Edits to an antibody Fv against a DUF6916 domain-containing protein

The binder covered a patch of strands and neighbouring loops on the DUF6916 domain-containing protein of Skermanella stibiiresistens. The surface mixed exposed isoleucines with long arginine side chains, small polar residues and accessible backbone.

Target sequence: MGVMMICEVVEIDYFQKQIGNIFMAQIGMEQVELRLIRIKEEVRGPRSTRTPFTLTFANPRDDERLERGRYDLVSEEGRKFQEVNLAPQAVRGQIQTYVAFFR

Starting Fv: VH: QVQLVQSGAEVKKPGSSVKVSCKASGGTISTYVISWVRQAPGQGLEWMGGIISFLEDTNYAQKFQGRVTITADESTSTAYMELSSLRSEDTAVYYCARSSVLVKYLYLDVWGKGTTVTVSS VL: QSVLTQPPSVSAAPGQKVTISCSGSSSINDDSGVSWYQQLPGTAPKLLIYDNNKRASGIPDRFSGSKSGTSATLGITGLQTGDEADYYCGTSDSGVLKNLVFGGGTKLTVL

Folding the sequences together gives this model.
């Protein structure tokens, strides 16, 4: 079992299958809908064991916004991702987007 | 109420390029995918590509990869399509159309009136 | 292989119902969304149906859509002479910036 488990390849492949789908960000007992609208592979550092990638989510509802922070996400298939850092971006046309970076 | 206003008809020679504009009147392009679709005389619709302007993210149909460039200027609410190395078979009406970035599947809900490009020697 | 097949033409009398098929084993599946467009002579296309079966804003309920297996269908009831047009299906995989593939189009004649 090596340090380079294929987590980055499996995770990006999973998200690629989820493009266009809803993820639920958990806030205590409440949930916020986030649609996955883009996946971008980033430049791999010289010592990196995997290719980093960025997810862009858009809130399909305009009545709720997340602060910058760490959130548990649940996919439409029920797969859970813990402590995902979501960074809100500038609001455009009442649409809020969030970026999540995976090393 | 939003209208997509396209630039006027063009007559071009083979080997040249054409750049067509698409301005959103009464709205913005920032939260939309702007697509380009062409239709040769007597033929069907053909999706060429699209852009999400605020992400600067594009996708092109493989047939046009390397010849088409789609850009956008958010400050003027205008998208552009440039097709290079024109041939007579590129003679067509070129439409711009849009879809919200919030959709699961791409579909085109507002269309421009089209720009006729004629390529002849 | 993204090929969508539509009949080249269909016809029916005013007041009748027609269906227009759209099939493509590699382009239509459980993970794709089908849209339908009407193109009146000399005009730009207009969205009728999206997400397989949802009507666009302002489209009367005599237009309907469905998807089953590798096939999609546009239904038009209560045909009017103003419905005479070309009709295109389009399909896309999930994702806002995916390819959109159009069918070859169907000419509807109202006699």
């Amino acid at each position: 079992m090596g340090v380079m488990m294929i987590c980055e390849v499996v995770e990006i492949d999973y998200f690629q299958k989820q493009i266009g789908n809803i993820f639920m960000a958990q806030i205590g007992m409440e949930q916020v809908e986030l649609r996955l609208i883009r996946i971008k592979e980033e430049v791999r550092g010289p010592r990196s064991t995997r290719t980093p990638f960025t997810l862009t989510f858009a809130n399909p509802r305009d009545d709720e916004r997340l602060e910058r922070g760490r959130y548990d996400l649940v996919s439409e298939e029920g797969r859970k991702f813990q402590e995902v850092n979501l960074a809100p971006q500038a609001v455009r046309g009442q649409i809020q987007t969030y970026v999540a970076f995976f090393r | 109420q939003v209208q997509l206003v396209q630039s006027g008809a063009e007559v071009k020679k083979p080997g040249s390029s054409v750049k067509v504009s698409c301005k959103a009147s009464g709205g913005t392009i920032s939260t939309y995918v702007i697509s380009w679709v062409r239709q040769a005389p007597g033929q069907g619709l053909e999706w060429m590509g699209g852009i999400i302007s605020f992400l600067e993210d594009t996708n092109y149909a493989q047939k046009f990869q390397g010849r088409v460039t789609i850009t956008a200027d958010e400050s003027t609410s205008t998208a552009y399509m440039e097709l290079s190395s024109l041939r007579s078979e590129d003679t067509a009406v070129y439409y711009c159309a849009r879809s919200s970035v919030l959709v699961k599947y791409l579909y085109l809900d507002v269309w421009g009136k089209g720009t006729t490009v004629t390529v002849s020697s | 292989q993204s090929v969508l097949t539509q009949p080249p033409s269909v016809s029916a009398a005013p007041g009748q119902k027609v269906t227009i098929s759209c099939s493509g084993s590699s382009s239509i599946n459980d993970d794709s969304g089908v849209s339908w467009y009407q193109q009146l002579p000399g005009t730009a296309p207009k969205l009728l149906i999206y997400d397989n079966n949802k009507r666009a804003s302002g489209i009367p309920d005599r237009f309907s859509g469905s998807k089953s297996g590798t096939s999609a269908t546009l239904g038009i009831t209560g045909l009017q002479t103003g419905d005479e047009a070309d009709y295109y299906c389009g399909t896309s995989d999930s994702g806002v910036l995916k390819n959109l593939v159009f069918g070859g189009g169907t000419k509807l004649t109202v006699l």

All structures and binding outcomes here were computational predictions, not measurements. Binder residues carry HC or LC for heavy or light chain, and unprefixed residues belong to the target. Numbering is sequential along each chain.

At the start, HC Thr31 in CDR-H1 lay against Arg92 and Ile95. In CDR-H2, HC Phe54 met Arg92 and Thr97, while HC Leu55 and HC Asp57 met Arg38. From CDR-H3, HC Leu102 reached Arg35, Pro60 and Ile95, and HC Lys104 hydrogen-bonded to Asn21. LC Ser94 in CDR-L3 bonded to the Ile19 backbone, and framework HC Glu74 formed a salt bridge with Arg92.

In the presence of HC L55W, predicted binding appeared enhanced. The leucine had engaged only Arg38, through packing and a backbone hydrogen bond. Tryptophan gave up that bond but spread across Ile37, Arg38 and Thr56, while HC Phe54 lost touch with Thr97. Broader coverage of the strands probably outweighed those losses, and the edit was carried forward.

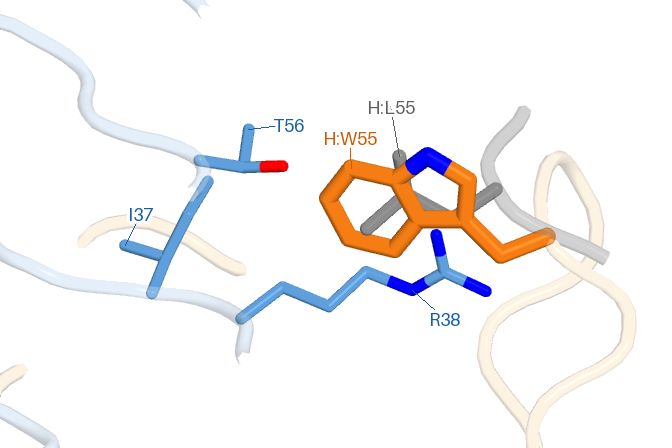
HC L55W beside Ile37, Arg38 and Thr56, with the old side chain gray, the new one orange and target residues blue. Only one of the repeated predictions is pictured each time, with dashes for its possible hydrogen bonds; the text goes by what most predictions agree on, which may be fewer bonds.

The HC W55E mutant looked like a far worse predicted binder than the best design so far. Glutamate formed a salt bridge with Arg38 but let go of Ile37 and Thr56. Although HC Leu102 picked up Ala58, an exposed charge pair was apparently a poor exchange for buried nonpolar surface. Tryptophan stayed.

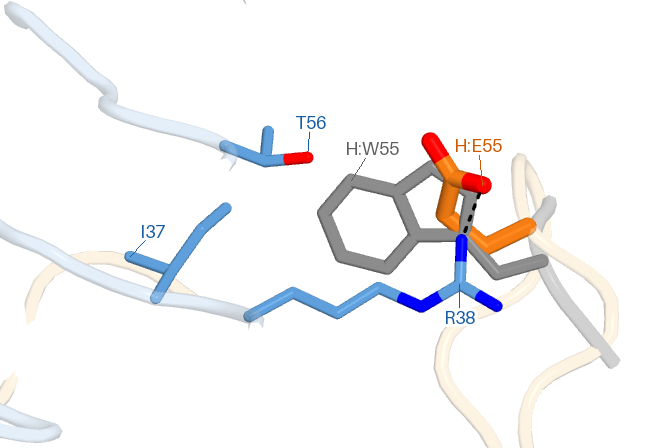
HC W55E with target Ile37, Arg38 and Thr56.

Computationally, the binder carrying HC T31P + LC S94G bound very unfavorably compared with the best design so far. Proline kept the Ile95 contact and added Arg92, and HC Lys104 gained a salt bridge to Glu76. Glycine, lacking a hydroxyl, lost the hydrogen bond to the Ile19 backbone. That loss or proline's constraint on CDR-H1 could have been responsible, and neither edit was kept.

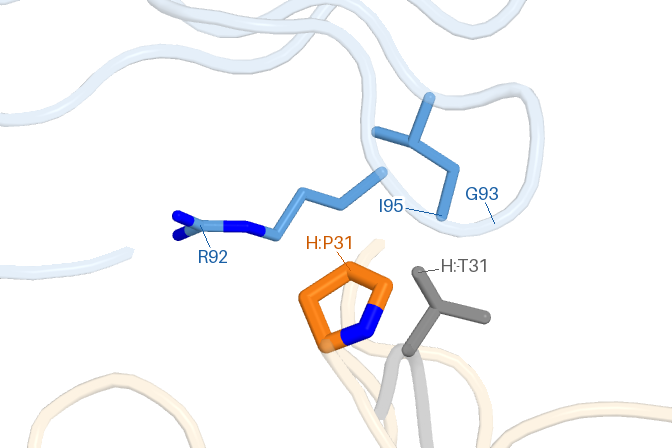
HC T31P with target Arg92, Gly93 and Ile95.

As a variant of the best design so far, HC K104H + LC K98L was predicted to be a much weaker binder and was dropped. HC Lys104 had bonded to Asn21, while LC Lys98 in CDR-L3 had only grazed Ile19. The mutant could not be placed reliably on the target, so its contacts were unknown. Histidine may have been too short to reach Asn21, but the edits were not separated.

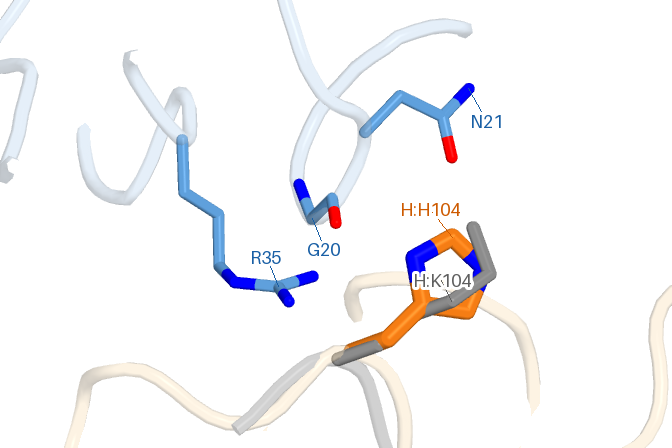
HC K104H with target Gly20, Asn21 and Arg35.

Introducing HC S30T + HC V101T gave a decline in modelled binding, and both were left behind. HC Ser30 in CDR-H1 had no persistent partner, and threonine there merely brushed Arg92. In CDR-H3, threonine skimmed Ile37 and Ile95 just as HC Val101 had. A hydroxyl near those isoleucines may have been unwelcome, though the contacts explained little.

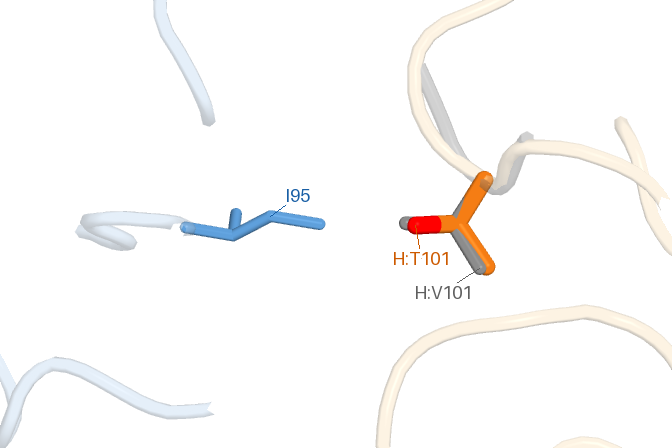
HC V101T with target Ile95.

Predicted binding after LC S94V was much weaker. Valine rested against Gly20 in place of serine's hydrogen bond to the Ile19 backbone, and HC Lys104 lost its bond to Asn21 as well. Together with the earlier glycine mutant, this suggested that the site suited a small hydrogen-bond donor. Serine was retained.

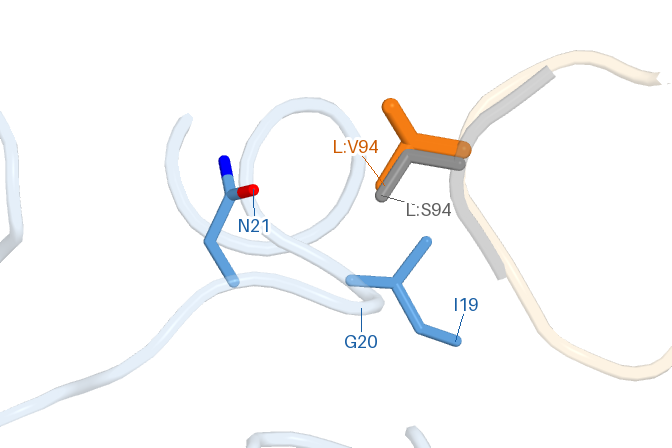
LC S94V with target Ile19, Gly20 and Asn21.

In the presence of LC G95A, computed binding appeared sharply diminished. This CDR-L3 glycine had lain at the fringe of Ile19 and Gly20, and alanine kept only a faint contact with Ile19. So small a change did not explain the result. The loop may have needed a backbone conformation that is easy only for glycine, which stayed.

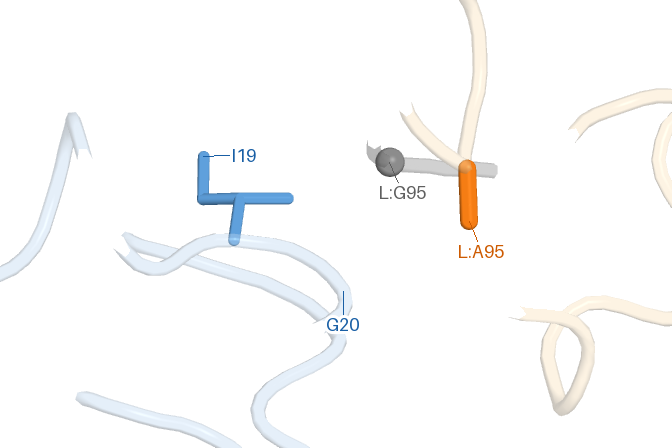
LC G95A with target Ile19 and Gly20.

The HC F54Y mutant looked, in the prediction, like neither a better nor a worse binder than the best design so far. Either ring leaned on Arg92, and the added hydroxyl found no evident partner. Phenylalanine remained.

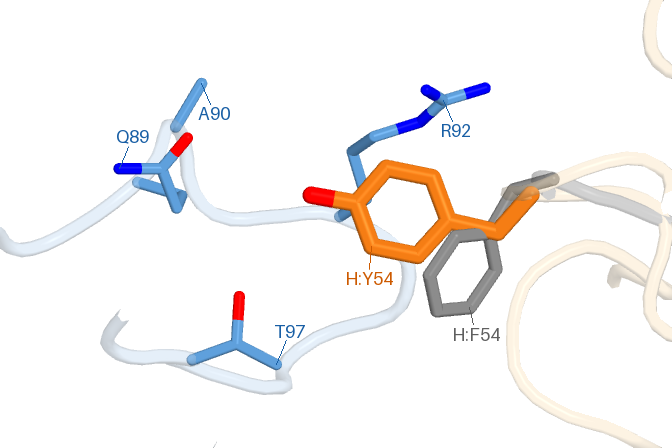
HC F54Y with target Gln89, Ala90, Arg92 and Thr97.

Computationally, the binder carrying HC T31D + HC F54L bound favorably compared with the best design so far. Where threonine had met only Ile95, aspartate lay against Gly93 and Ile95 and hydrogen-bonded to the Gln94 backbone. Leucine preserved the Arg92 contact and added a backbone hydrogen bond to it. A carboxylate is a good acceptor for a backbone amide, and the smaller leucine may have let CDR-H2 settle closer. Neither edit was tested alone, and both were carried forward with HC Trp55.

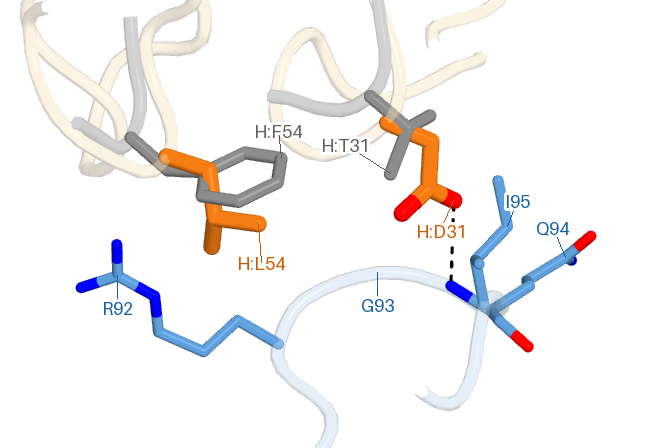
HC T31D + HC F54L with target Arg92, Gly93, Gln94 and Ile95.

As a variant of that new design, HC L102F was a far weaker predicted binder. Phenylalanine kept leucine's backbone hydrogen bond to Arg35 and its contacts with Ala58, Pro60 and Ile95, so the partners offered no explanation. Possibly the larger, rigid ring fitted the same space less comfortably. Leucine was kept.

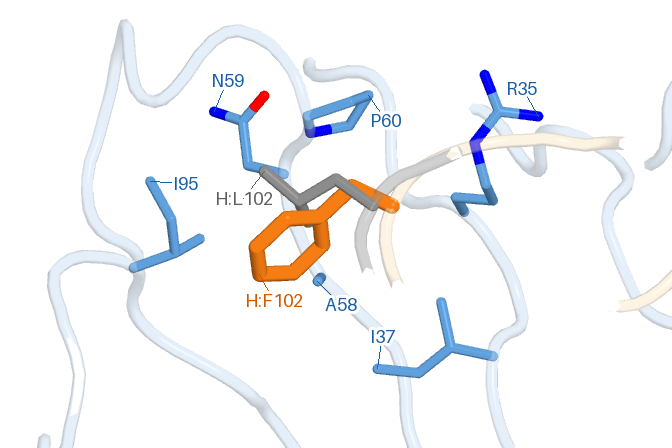
HC L102F with target Arg35, Ala58, Pro60 and Ile95.

Introducing HC W55Q brought a decline in predicted binding. Glutamine stayed against Arg38 and hydrogen-bonded to it, but abandoned Ile37 and Thr56, and HC Leu54 lost its bond to Arg92. New packing elsewhere, including HC Val101 against Ile95 and HC Leu102 against Asn59, did not compensate. As with glutamate, a polar link to Arg38 seemed worth less than covering its neighbours, and the edit was discarded.

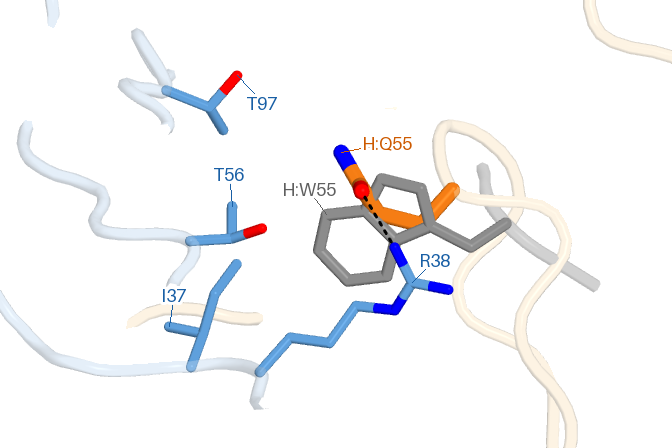
HC W55Q with target Ile37, Arg38, Thr56 and Thr97.

Modelled binding after HC D57Y + HC V101Y was much weaker. HC Asp57 had formed a salt bridge with Arg38, and HC Val101 had sat just within reach of Ile37 and Ile95. No trustworthy bound arrangement emerged for the mutant. Loss of the charge pair and crowding by the new rings were both plausible causes, and neither edit was kept.

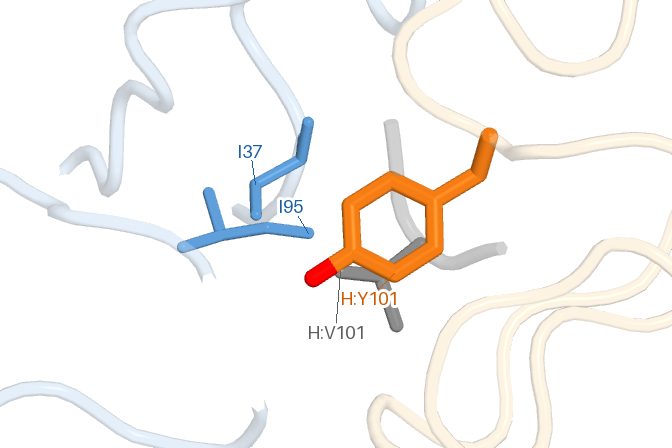
HC V101Y with target Ile37 and Ile95.

In the presence of HC W55L, a return to the starting residue, predicted binding appeared essentially unaffected. This time leucine reached Ile37, Arg38 and Thr56, just as tryptophan did. HC Leu54 lost its packing against Arg92, while HC Asp31, HC Val101 and HC Leu102 gained packing with Gln94, Ile95 and Asn59, respectively. Covering the patch thus seemed to matter more than aromaticity, and the edits at HC 31 and HC 54 may have enabled leucine to do it. Tryptophan stayed in the best design so far.

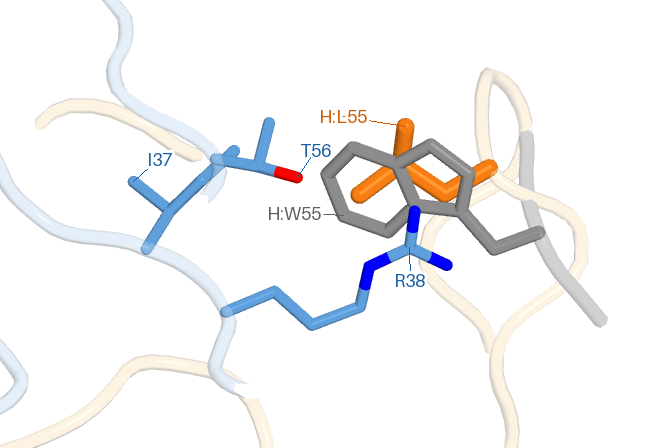
HC W55L with target Ile37, Arg38 and Thr56.

The HC W55Q + HC K104W mutant looked like a far worse predicted binder and was set aside. It replaced both the ring lying over Ile37, Arg38 and Thr56 and the lysine bonded to Asn21, and its position on the target was too uncertain to interpret. Glutamine alone had cost less, which suggested an additional penalty from replacing HC Lys104.

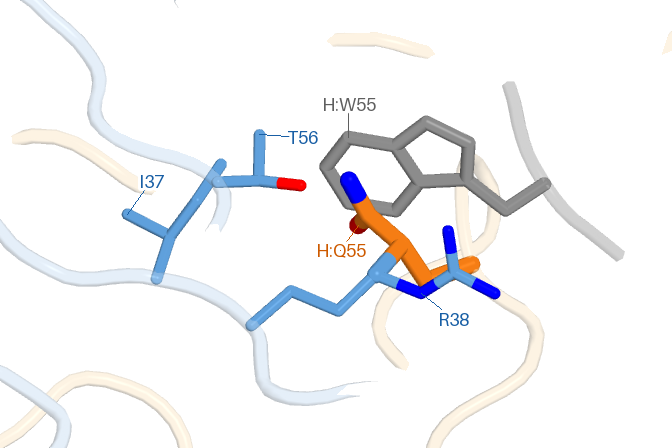
HC W55Q with target Ile37, Arg38 and Thr56.

Computationally, the binder carrying HC D31H + LC V96F bound much less favorably than the best design so far. Histidine remained against Gly93 and Ile95 but lost the Gln94 backbone bond, and the bond from HC Leu54 to Arg92 went too. In CDR-L3, phenylalanine settled against Ile37 and Arg38, where valine had scarcely reached Ile37. The lost hydrogen bonds may have outweighed the added packing, or the ring itself may have been disruptive. Neither edit was retained.

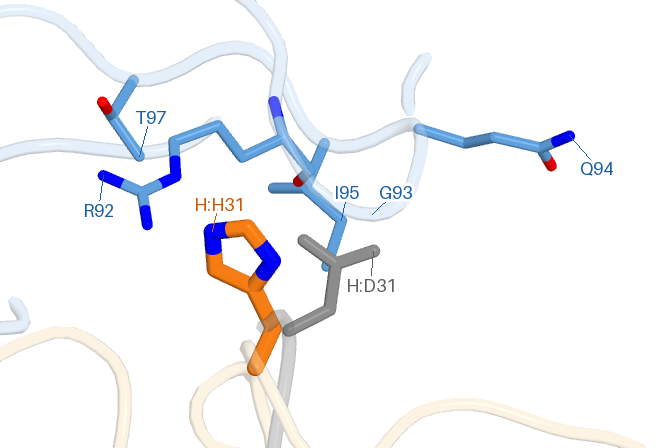
HC D31H with target Arg92, Gly93, Gln94 and Ile95.

The best design overall carried HC T31D + HC F54L + HC L55W. It was predicted to bind better than the starting Fv, with a confidently modelled interface.

Final Fv: VH: QVQLVQSGAEVKKPGSSVKVSCKASGGTISDYVISWVRQAPGQGLEWMGGIISLWEDTNYAQKFQGRVTITADESTSTAYMELSSLRSEDTAVYYCARSSVLVKYLYLDVWGKGTTVTVSS VL: QSVLTQPPSVSAAPGQKVTISCSGSSSINDDSGVSWYQQLPGTAPKLLIYDNNKRASGIPDRFSGSKSGTSATLGITGLQTGDEADYYCGTSDSGVLKNLVFGGGTKLTVL

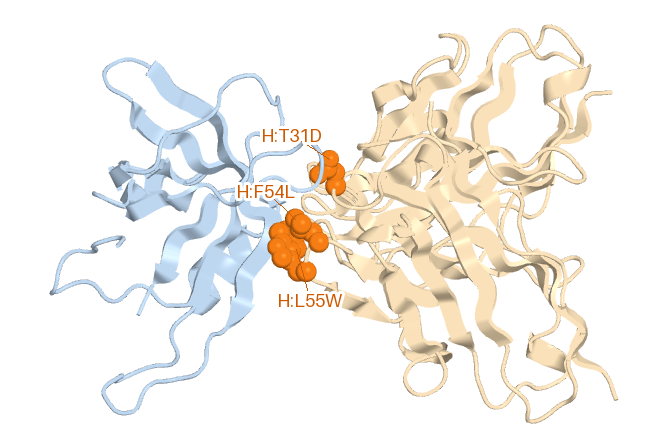
The final complex, with the target pale blue, the binder pale orange and the side chains changed by HC T31D + HC F54L + HC L55W as orange spheres.

Taken together, the predictions favored a hydrophobic side chain at HC 55 that covered Ile37, Arg38 and Thr56, either tryptophan or, in the final background, leucine. Along the Arg92 to Ile95 loop, they favored HC Asp31 with HC Leu54, a pairing that added hydrogen bonds involving backbone. They also favored leucine at HC 102 against Ala58, Pro60 and Ile95, serine at LC 94 for the Ile19 backbone, and glycine at LC 95. HC Lys104 bonding to Asn21 and HC Asp57 pairing with Arg38 looked worth preserving, although each was changed only alongside another edit, and the salt bridge from HC Glu74 to Arg92 went untested. The changes to avoid, on these predictions, were polar replacements at HC 55, extra aromatic bulk in CDR-H3, and trading the hydrogen bonds around Ile19 and Asn21 for nonpolar contact.